A phenylalanine on one of the target's strands, right beside a glutamate, offers a binder an aromatic ring in a site rich in acidic residues and loops. The target is an Activator of Hsp90 ATPase homologue 1/2-like C-terminal domain-containing protein from Actinomycetota, or possibly one domain of it.

Target sequence: MAEFTDSIDIAAPPEAVFAYLTTNEGMTAWMGEFADLDPRRGGRFAVDIAGHPVRGEFLDVDPHSRVVVSWGFAGSDDLPAGASTVEFRLTPTSAGTRVDLRHSDLPEVSVPGHAEGWSHFLSRLVIAGTGADAGPDTWVPLPDRPH

The starting minibinder, 94 residues long: MIEEIYRRVRDRLERLGFKISKAKVPRNYVEIAARRDEYTVAATIVRKNGDLYELKIYIFKGNDPILNMFLSVDGDVVLEIALDILDNIEDIFR

Predicted starting complex, target first:
């Protein structure tokens, strides 16, 4: 099992950034084509990303400061639904919010695809989290890579 | 032309029984997603330099990808191609 981490800074307060992790419209502004989110402990976490069904549940939701979800792909042998953990930690800064992402319990085979995907989507969140248009999502994942 | 592409794609998806779940139509691109039962269609159509367009379409049934397509095409054919893909969704399932 492996872990991916990254950090970004968003020029918006934590309460504004938090909505991009916890609302259907907020999530799809930077990641995915469809979202069905119930942001409470045990609530459904479902996002269709480039047509791949990410499924899990919210494991912890601290308003404006922390979101933890389980994460995996429905129908995947390599990373089944809910089989890994994603933590977003939001810290206020003088210019806005720092977001620290930690994706743990990743199978080694899933690391390259998730590293590429998180790099892409976090760059969009930097823009979308301010309320600006992140632009069209033209990223195409490699067709033979596991999720 | 982006607004016309959006309108024609949206109207076609609705005529095919899809409900729009995401629509973003700024000056130079369309992002649209729609669902009907277990089917999801997502399309991104971007105007590039000159009269070149990029067309990205995903179609899924439940968890199963049916179509993943990324094309660069001339603006005078981009709408025809997008609508033809949508019109053939049911044939994909037969």
């Amino acid at each position: 099992m492996a872990e991916f981490t990254d950090s970004i800074d968003i020029a918006a307060p934590p309460e504004a950034v938090f909505a991009y992790l916890t609302t259907n419209e907020g999530m799809t502004a930077w990641m995915g084509e469809f979202a069905d989110l119930d942001p409470r402990r045990g609530g459904r976490f479902a996002v269709d990303i480039a047509g791949h069904p990410v499924r899990g549940e919210f494991l912890d939701v601290d308003p404006h400061s922390r979101v933890v979800v389980s994460w995996g792909f429905a129908g995947s042998d390599d990373l089944p639904a809910g089989a890994s953990t994603v933590e977003f930690r939001l810290t206020p800064t003088s210019a806005g919010t720092r977001v620290d992402l930690r994706h743990s319990d990743l199978p080694e085979v899933s690391v390259p695809g998730h590293a590429e995907g998180w790099s892409h989507f976090l760059s969009r969140l930097v823009i979308a989290g301010t309320g600006a248009d992140a632009g069209p999502d033209t990223w195409v994942p490699l067709p033979d890579r596991p999720h | 032309m982006i607004e016309e592409i959006y309108r024609r794609v949206r109207d076609r998806l609705e005529r095919l029984g899809f409900k729009i779940s995401k629509a973003k139509v700024p000056r130079n691109y369309v992002e649209i997603a729609a669902r009907r039962d277990e089917y999801t269609v997502a399309a991104t159509i971007v105007r590039k330099n000159g009269d070149l367009y990029e067309l990205k379409i995903y179609i899924f049934k439940g968890n199963d990808p049916i179509l993943n397509m990324f094309l660069s095409v001339d603006g005078d054919v981009v709408l025809e191609i997008a609508l033809d893909i949508l019109d053939n969704i049911e044939d994909i399932f037969r």

Every effect described here rests on a computed assessment of a predicted interface, so neither structures nor outcomes are measured. Each round makes swaps in the binder and is compared with the parent sequence, the best design up to that point.

Q: What happens when the binder takes Y29L in strand 2 and N63L in a loop?

A: The variant ranks lower, and the parent sequence stays. Y29 hydrogen-bonds to target D133 and rests on G135 and P136, while binder N63 lies against target P53 and A74. Leucine cannot make that hydrogen bond, but the variant cannot be placed reliably, so its contacts are unknown.

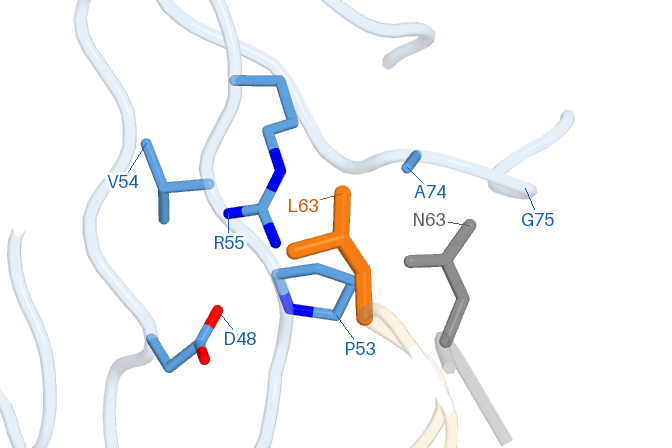
N63L is laid onto the parent's pose near target P53, R55 and A74, with the old side chain gray, the new one orange and target residues blue. Each close-up shows one of several predicted models, with close polar atoms joined by dashes; the text follows the consensus of the predictions, so the two can differ.

Q: How does E54Y, in strand 4, fare alone?

A: It is computed to be favorable and is carried forward. The glutamate only grazes target T138, whereas tyrosine packs against it. The ring probably offers the threonine more surface, and removing a negative charge near an acidic loop may also help.

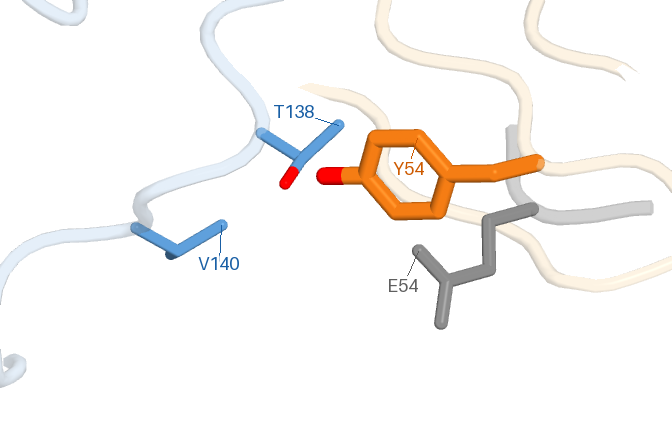
E54Y is shown with target T138 and V140.

Q: What do histidines do in strand 4, as Y54H and K56H?

A: They are predicted to weaken binding and are dropped. H54 has no lasting contact with the target, and H56 trades lysine's hydrogen bond to the target D137 backbone for a faint touch on V140. The binder shifts, gaining backbone bonds at target G32 and E33 but losing packing on A50 and G51. Histidine may lack the reach of the residues it replaces.

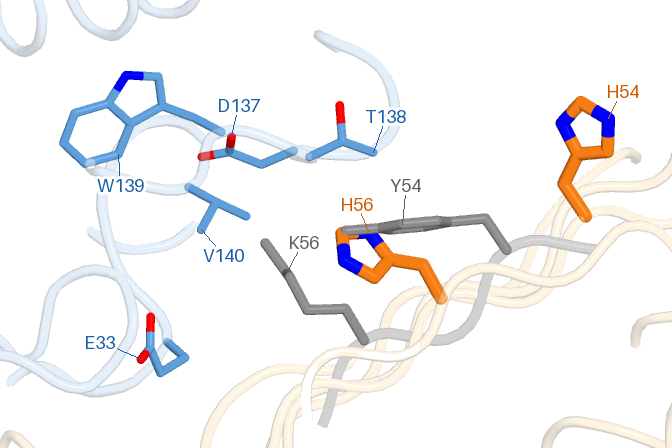
Y54H and K56H appear with target E33, D137, T138 and V140.

Q: What about S21R in strand 1, N63D in the loop and F70N in strand 5?

A: This variant ranks higher and becomes the parent sequence. R21 packs against target F34, which serine only brushed, and binder D63 turns a hydrogen bond with target R55 into a salt bridge. These gains seem to outweigh reduced contact between position 70 and target V140, and binder E31's lost bond to the target D137 backbone. No single swap can be credited.

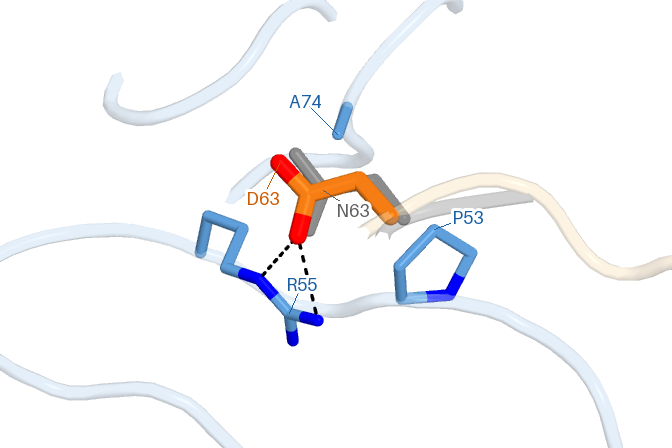
N63D is shown with target P53, R55 and A74.

Q: What follows from R21F with the strand 4 swap F60Y?

A: The pair is predicted to strengthen binding greatly, and both are kept. F21 sets a ring against target F34. Binder Y60 retains packing on target D48, G51 and P53, leaves H52, and adds hydrogen bonds to E33 and the G51 backbone. Either the nonpolar contact or the new hydroxyl could be responsible.

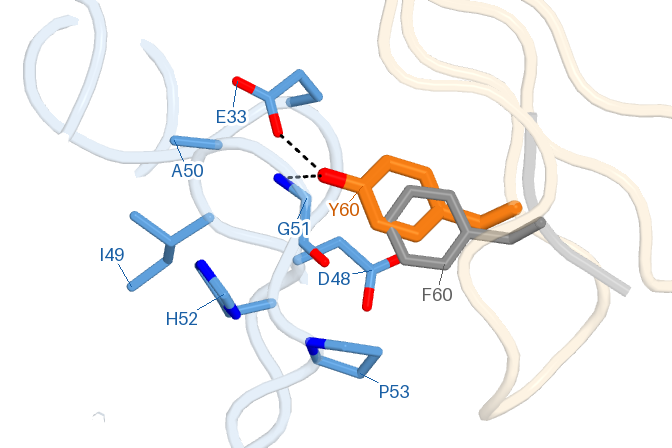
F60Y appears among target E33, D48, G51, H52 and P53.

Q: How do K24S in strand 1, Y29A and K56F compare?

A: Together they rank far lower. Target D133 loses its salt bridge to binder K24 and its hydrogen bond to Y29, and the bond from binder K56 to the target D137 backbone goes too. The binder docks differently, with F56 against target S119, H120 and S123, which suggests that the lost polar contacts help set its orientation.

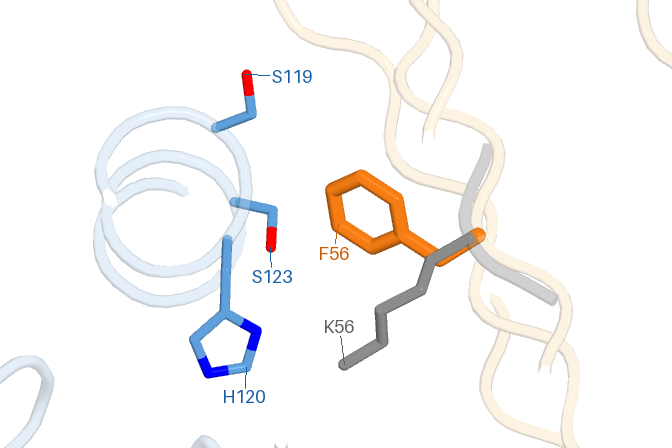
K56F is shown near target S119, H120 and S123, with the old binder laid onto the new pose.

Q: Suppose the swaps are A42I in strand 3, Y58V and Y60I in strand 4?

A: The result is computed to be strongly unfavorable, and no dependable pose emerges. In the parent sequence, A42 touches target E33, and binder Y58 covers target E33, A50 and G51. Branched side chains may crowd position 42 or stand in poorly for the tyrosines, but there are no new contacts to check this against.

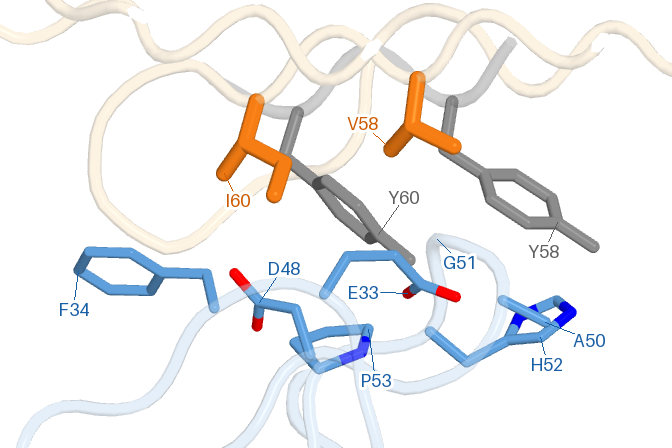
Y58V and Y60I appear with target E33, D48, A50 and G51.

Q: What comes of K24L, Y60F and the strand 5 swap N68L?

A: Binding is predicted to weaken sharply. L24 gives up the salt bridge to target D133, and binder F60 cannot hydrogen-bond to target E33 or G51. Binder L68 does settle on target G51, and new polar contacts reach target T28 and E33, but these apparently fail to compensate.

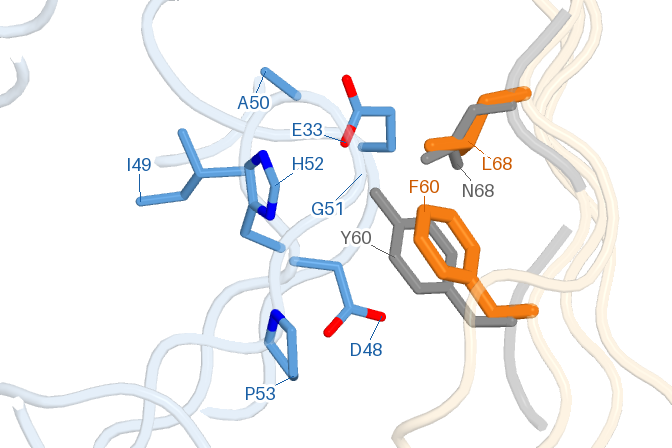
Y60F and N68L are shown with target E33, D48, G51 and P53.

Q: And leucines in strand 4, Y54L and K56L?

A: The design ranks lower. Both leucines lie against target T138, so that patch stays covered, but the hydrogen bond to the target D137 backbone disappears. Nonpolar packing seems a poor substitute for lysine's amino group here, although the missing tyrosine may also count.

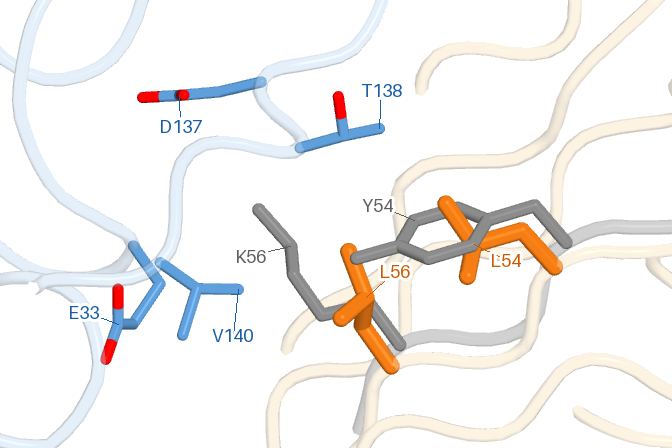
Y54L and K56L appear with target E33, D137, T138 and V140.

Q: Where do R35F in strand 2, Y54R and Y58I leave the design?

A: It ranks far lower. The swaps replace the binder residues that lie on target F34, on T138, and across E33, A50 and G51, respectively. Disturbing such separate patches may be too much at once, but the pose is too uncertain to show the cause.

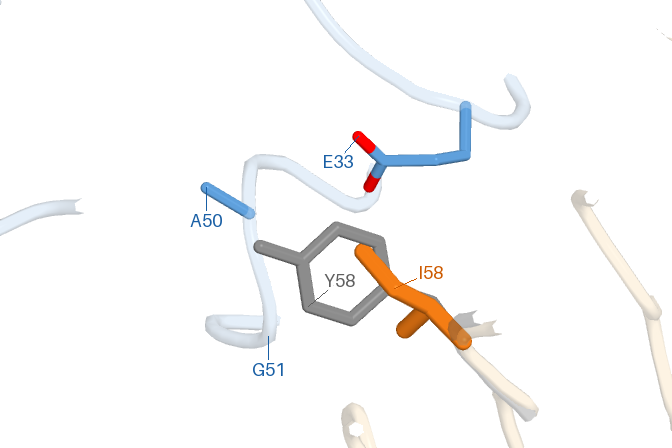
Y58I is laid onto the parent's pose beside target E33, A50 and G51.

Q: What is the effect of R35H with K56G?

A: This pair is computed to be highly unfavorable. H35 still meets target F34, as arginine did, while binder G56 has no side chain to reach the target D137 backbone, and the pose moves. Glycine also tends to destabilize strands, making K56G the likelier cause.

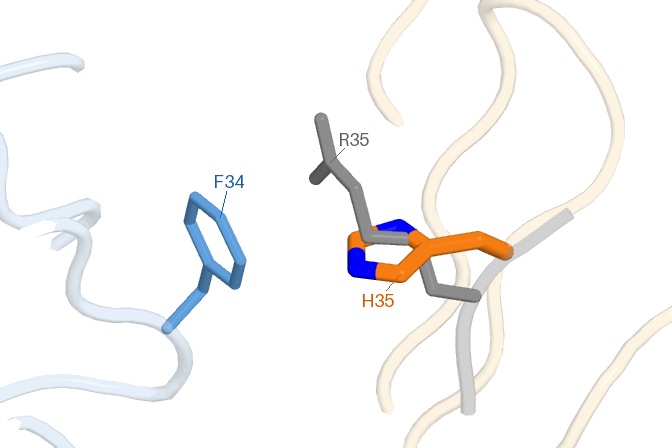
R35H is shown with target F34.

Q: What if K24L and Y29A are made with K56 left in place?

A: They are predicted to weaken binding greatly. Neither new residue holds target D133. The binder slides, bringing its A29 onto target I127 and losing packing on P136 and T138. This suggests that the binder's K24 and Y29, as a pair, matter in their own right.

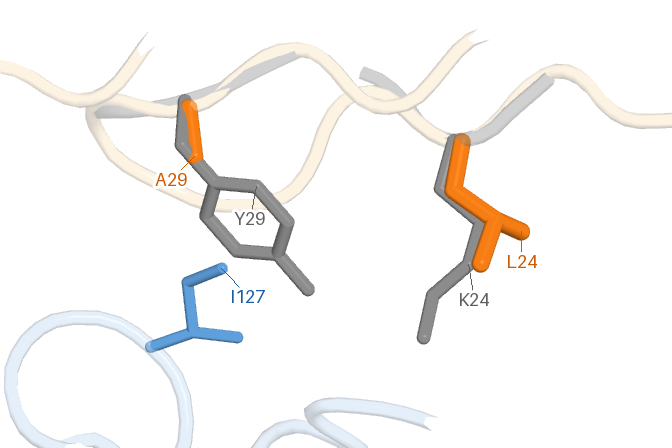
K24L and Y29A appear with target I127, with the old binder laid onto the new pose.

Q: How does the design respond to F21V and Y60L?

A: It ranks higher, and both swaps join the parent sequence. V21 still packs against target F34. Binder L60 keeps only target D48 and forfeits tyrosine's hydrogen bonds, so those are dispensable here. Meanwhile binder K56 gains a salt bridge to target E33 and packing on A50 and T138. Perhaps the smaller side chains let the sheet settle in a way that suits this lysine.

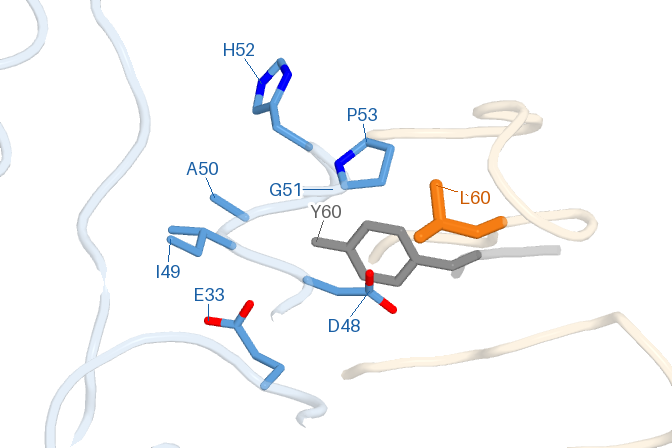
Y60L is shown among target E33, D48, A50 and G51.

Q: What do R35F and D63M bring?

A: A large weakening of binding is predicted. F35 hardly reaches target F34, so a ring is no guarantee of aromatic packing. Binder M63 stays on target A74 but cannot form the salt bridge with R55, and binder K56 loses packing as well. Any of these losses could contribute.

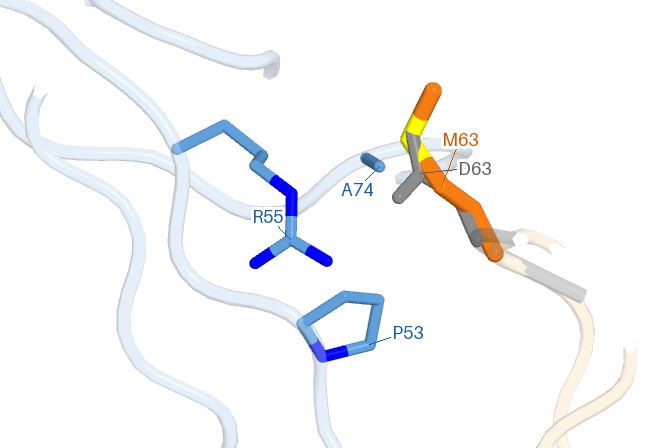
D63M appears with target P53, R55 and A74.

Q: How about E31Y in strand 2, together with Y54R?

A: The variant ranks far lower. In the current parent sequence, E31 and Y54 hydrogen-bond to the target backbone at D137 and T138. Binder Y31 bonds to the target E33 backbone instead, and binder R54 merely packs on target T138. Binder K22 also lets go of target T28. A looser hold on the target loop is a plausible reason.

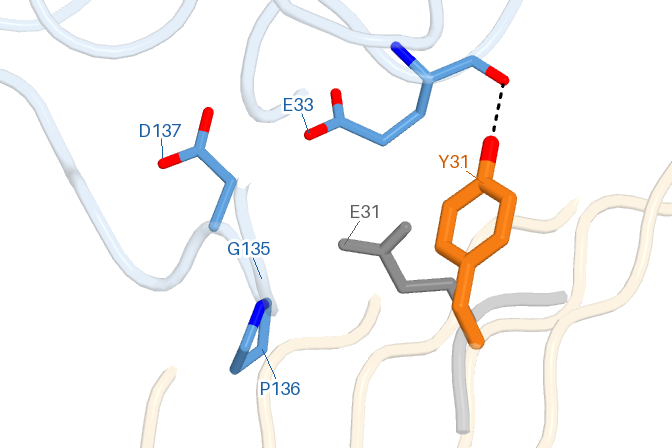
E31Y is shown with target E33, G135, P136 and D137.

Q: What happens with K56L and the loop swap G62Q?

A: The combination is computed to be very unfavorable. Leucine gives up lysine's salt bridge to target E33 and its backbone bonds to D137 and W139, and only skims target H120 in a shifted pose. Binder E31 and Y58 lose hydrogen bonds too. Position 62 has little contact before or after, which points to K56L, though replacing a loop glycine could also strain the binder.

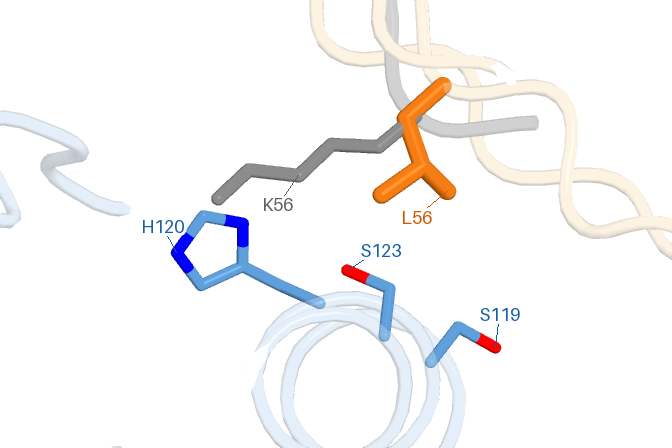
K56L appears near target S119, H120 and S123, with the old binder laid onto the new pose.

Q: What results from A42L and D63I?

A: These swaps are predicted to weaken binding substantially. L42 extends over target E33 and F34, while binder I63 loses the salt bridge to target R55, bonds to it through the main chain instead, and lies on target F34, D36 and R44. The displaced binder loses its bonds from K22 and E31 to the target backbone. Added bulk and lost charge may both push it out of register.

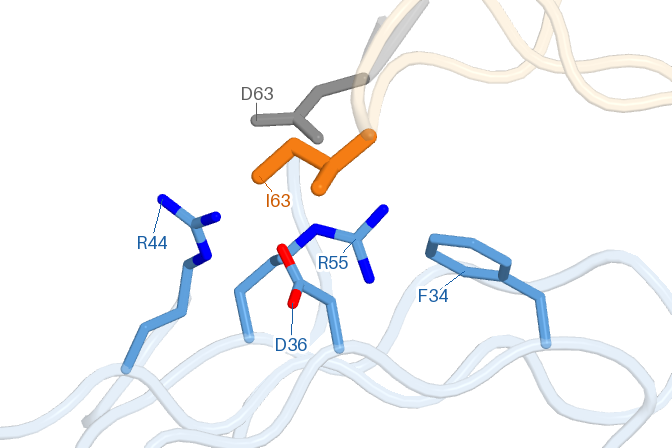
D63I is shown near target F34, D36, R44 and R55, with the old binder laid onto the new pose.

The best design overall comes from the F21V and Y60L round. It carries S21V, E54Y, F60L, N63D and F70N relative to the start, ranks far higher, and has a confidently predicted interface.

Final sequence: MIEEIYRRVRDRLERLGFKIVKAKVPRNYVEIAARRDEYTVAATIVRKNGDLYYLKIYILKGDDPILNMNLSVDGDVVLEIALDILDNIEDIFR

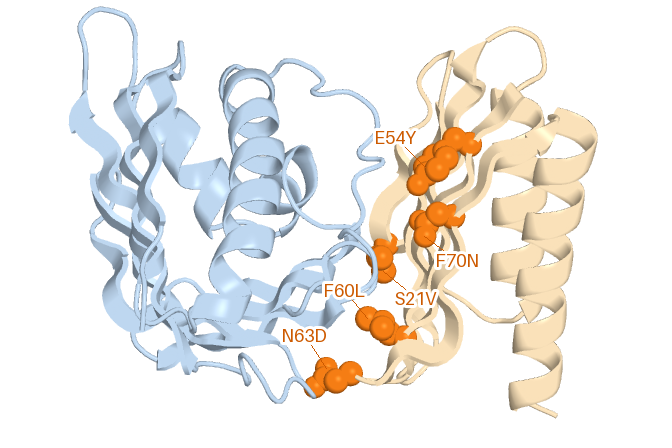
The whole final complex shows the target in pale blue and the binder in pale orange, with side chains that differ from the start as orange spheres.

For this target, the predictions favor a sheet whose long polar side chains hold the target loop from D133 to V140. Binder K24 and Y29 pair with target D133, binder V46 rests on target P136, and binder E31 and Y54 bond to the loop's backbone. Binder K56 links that loop to target E33, with binder Y58 alongside, bonding to target E33 and the D48 backbone. Only the tyrosine at 54 is supported by a lone swap; the other preferences are inferred from combinations and contacts.

Around this core, the favored binder has an aspartate at 63 facing target R55, and a nonpolar residue at 21 and an arginine at 35 against target F34. Position 42 stays small, and position 60 takes leucine when valine is at 21. The predictions argue against replacing the binder's K56 or Y58, removing the partners of target D133, enlarging binder position 42, or putting a hydrophobic side chain at 63.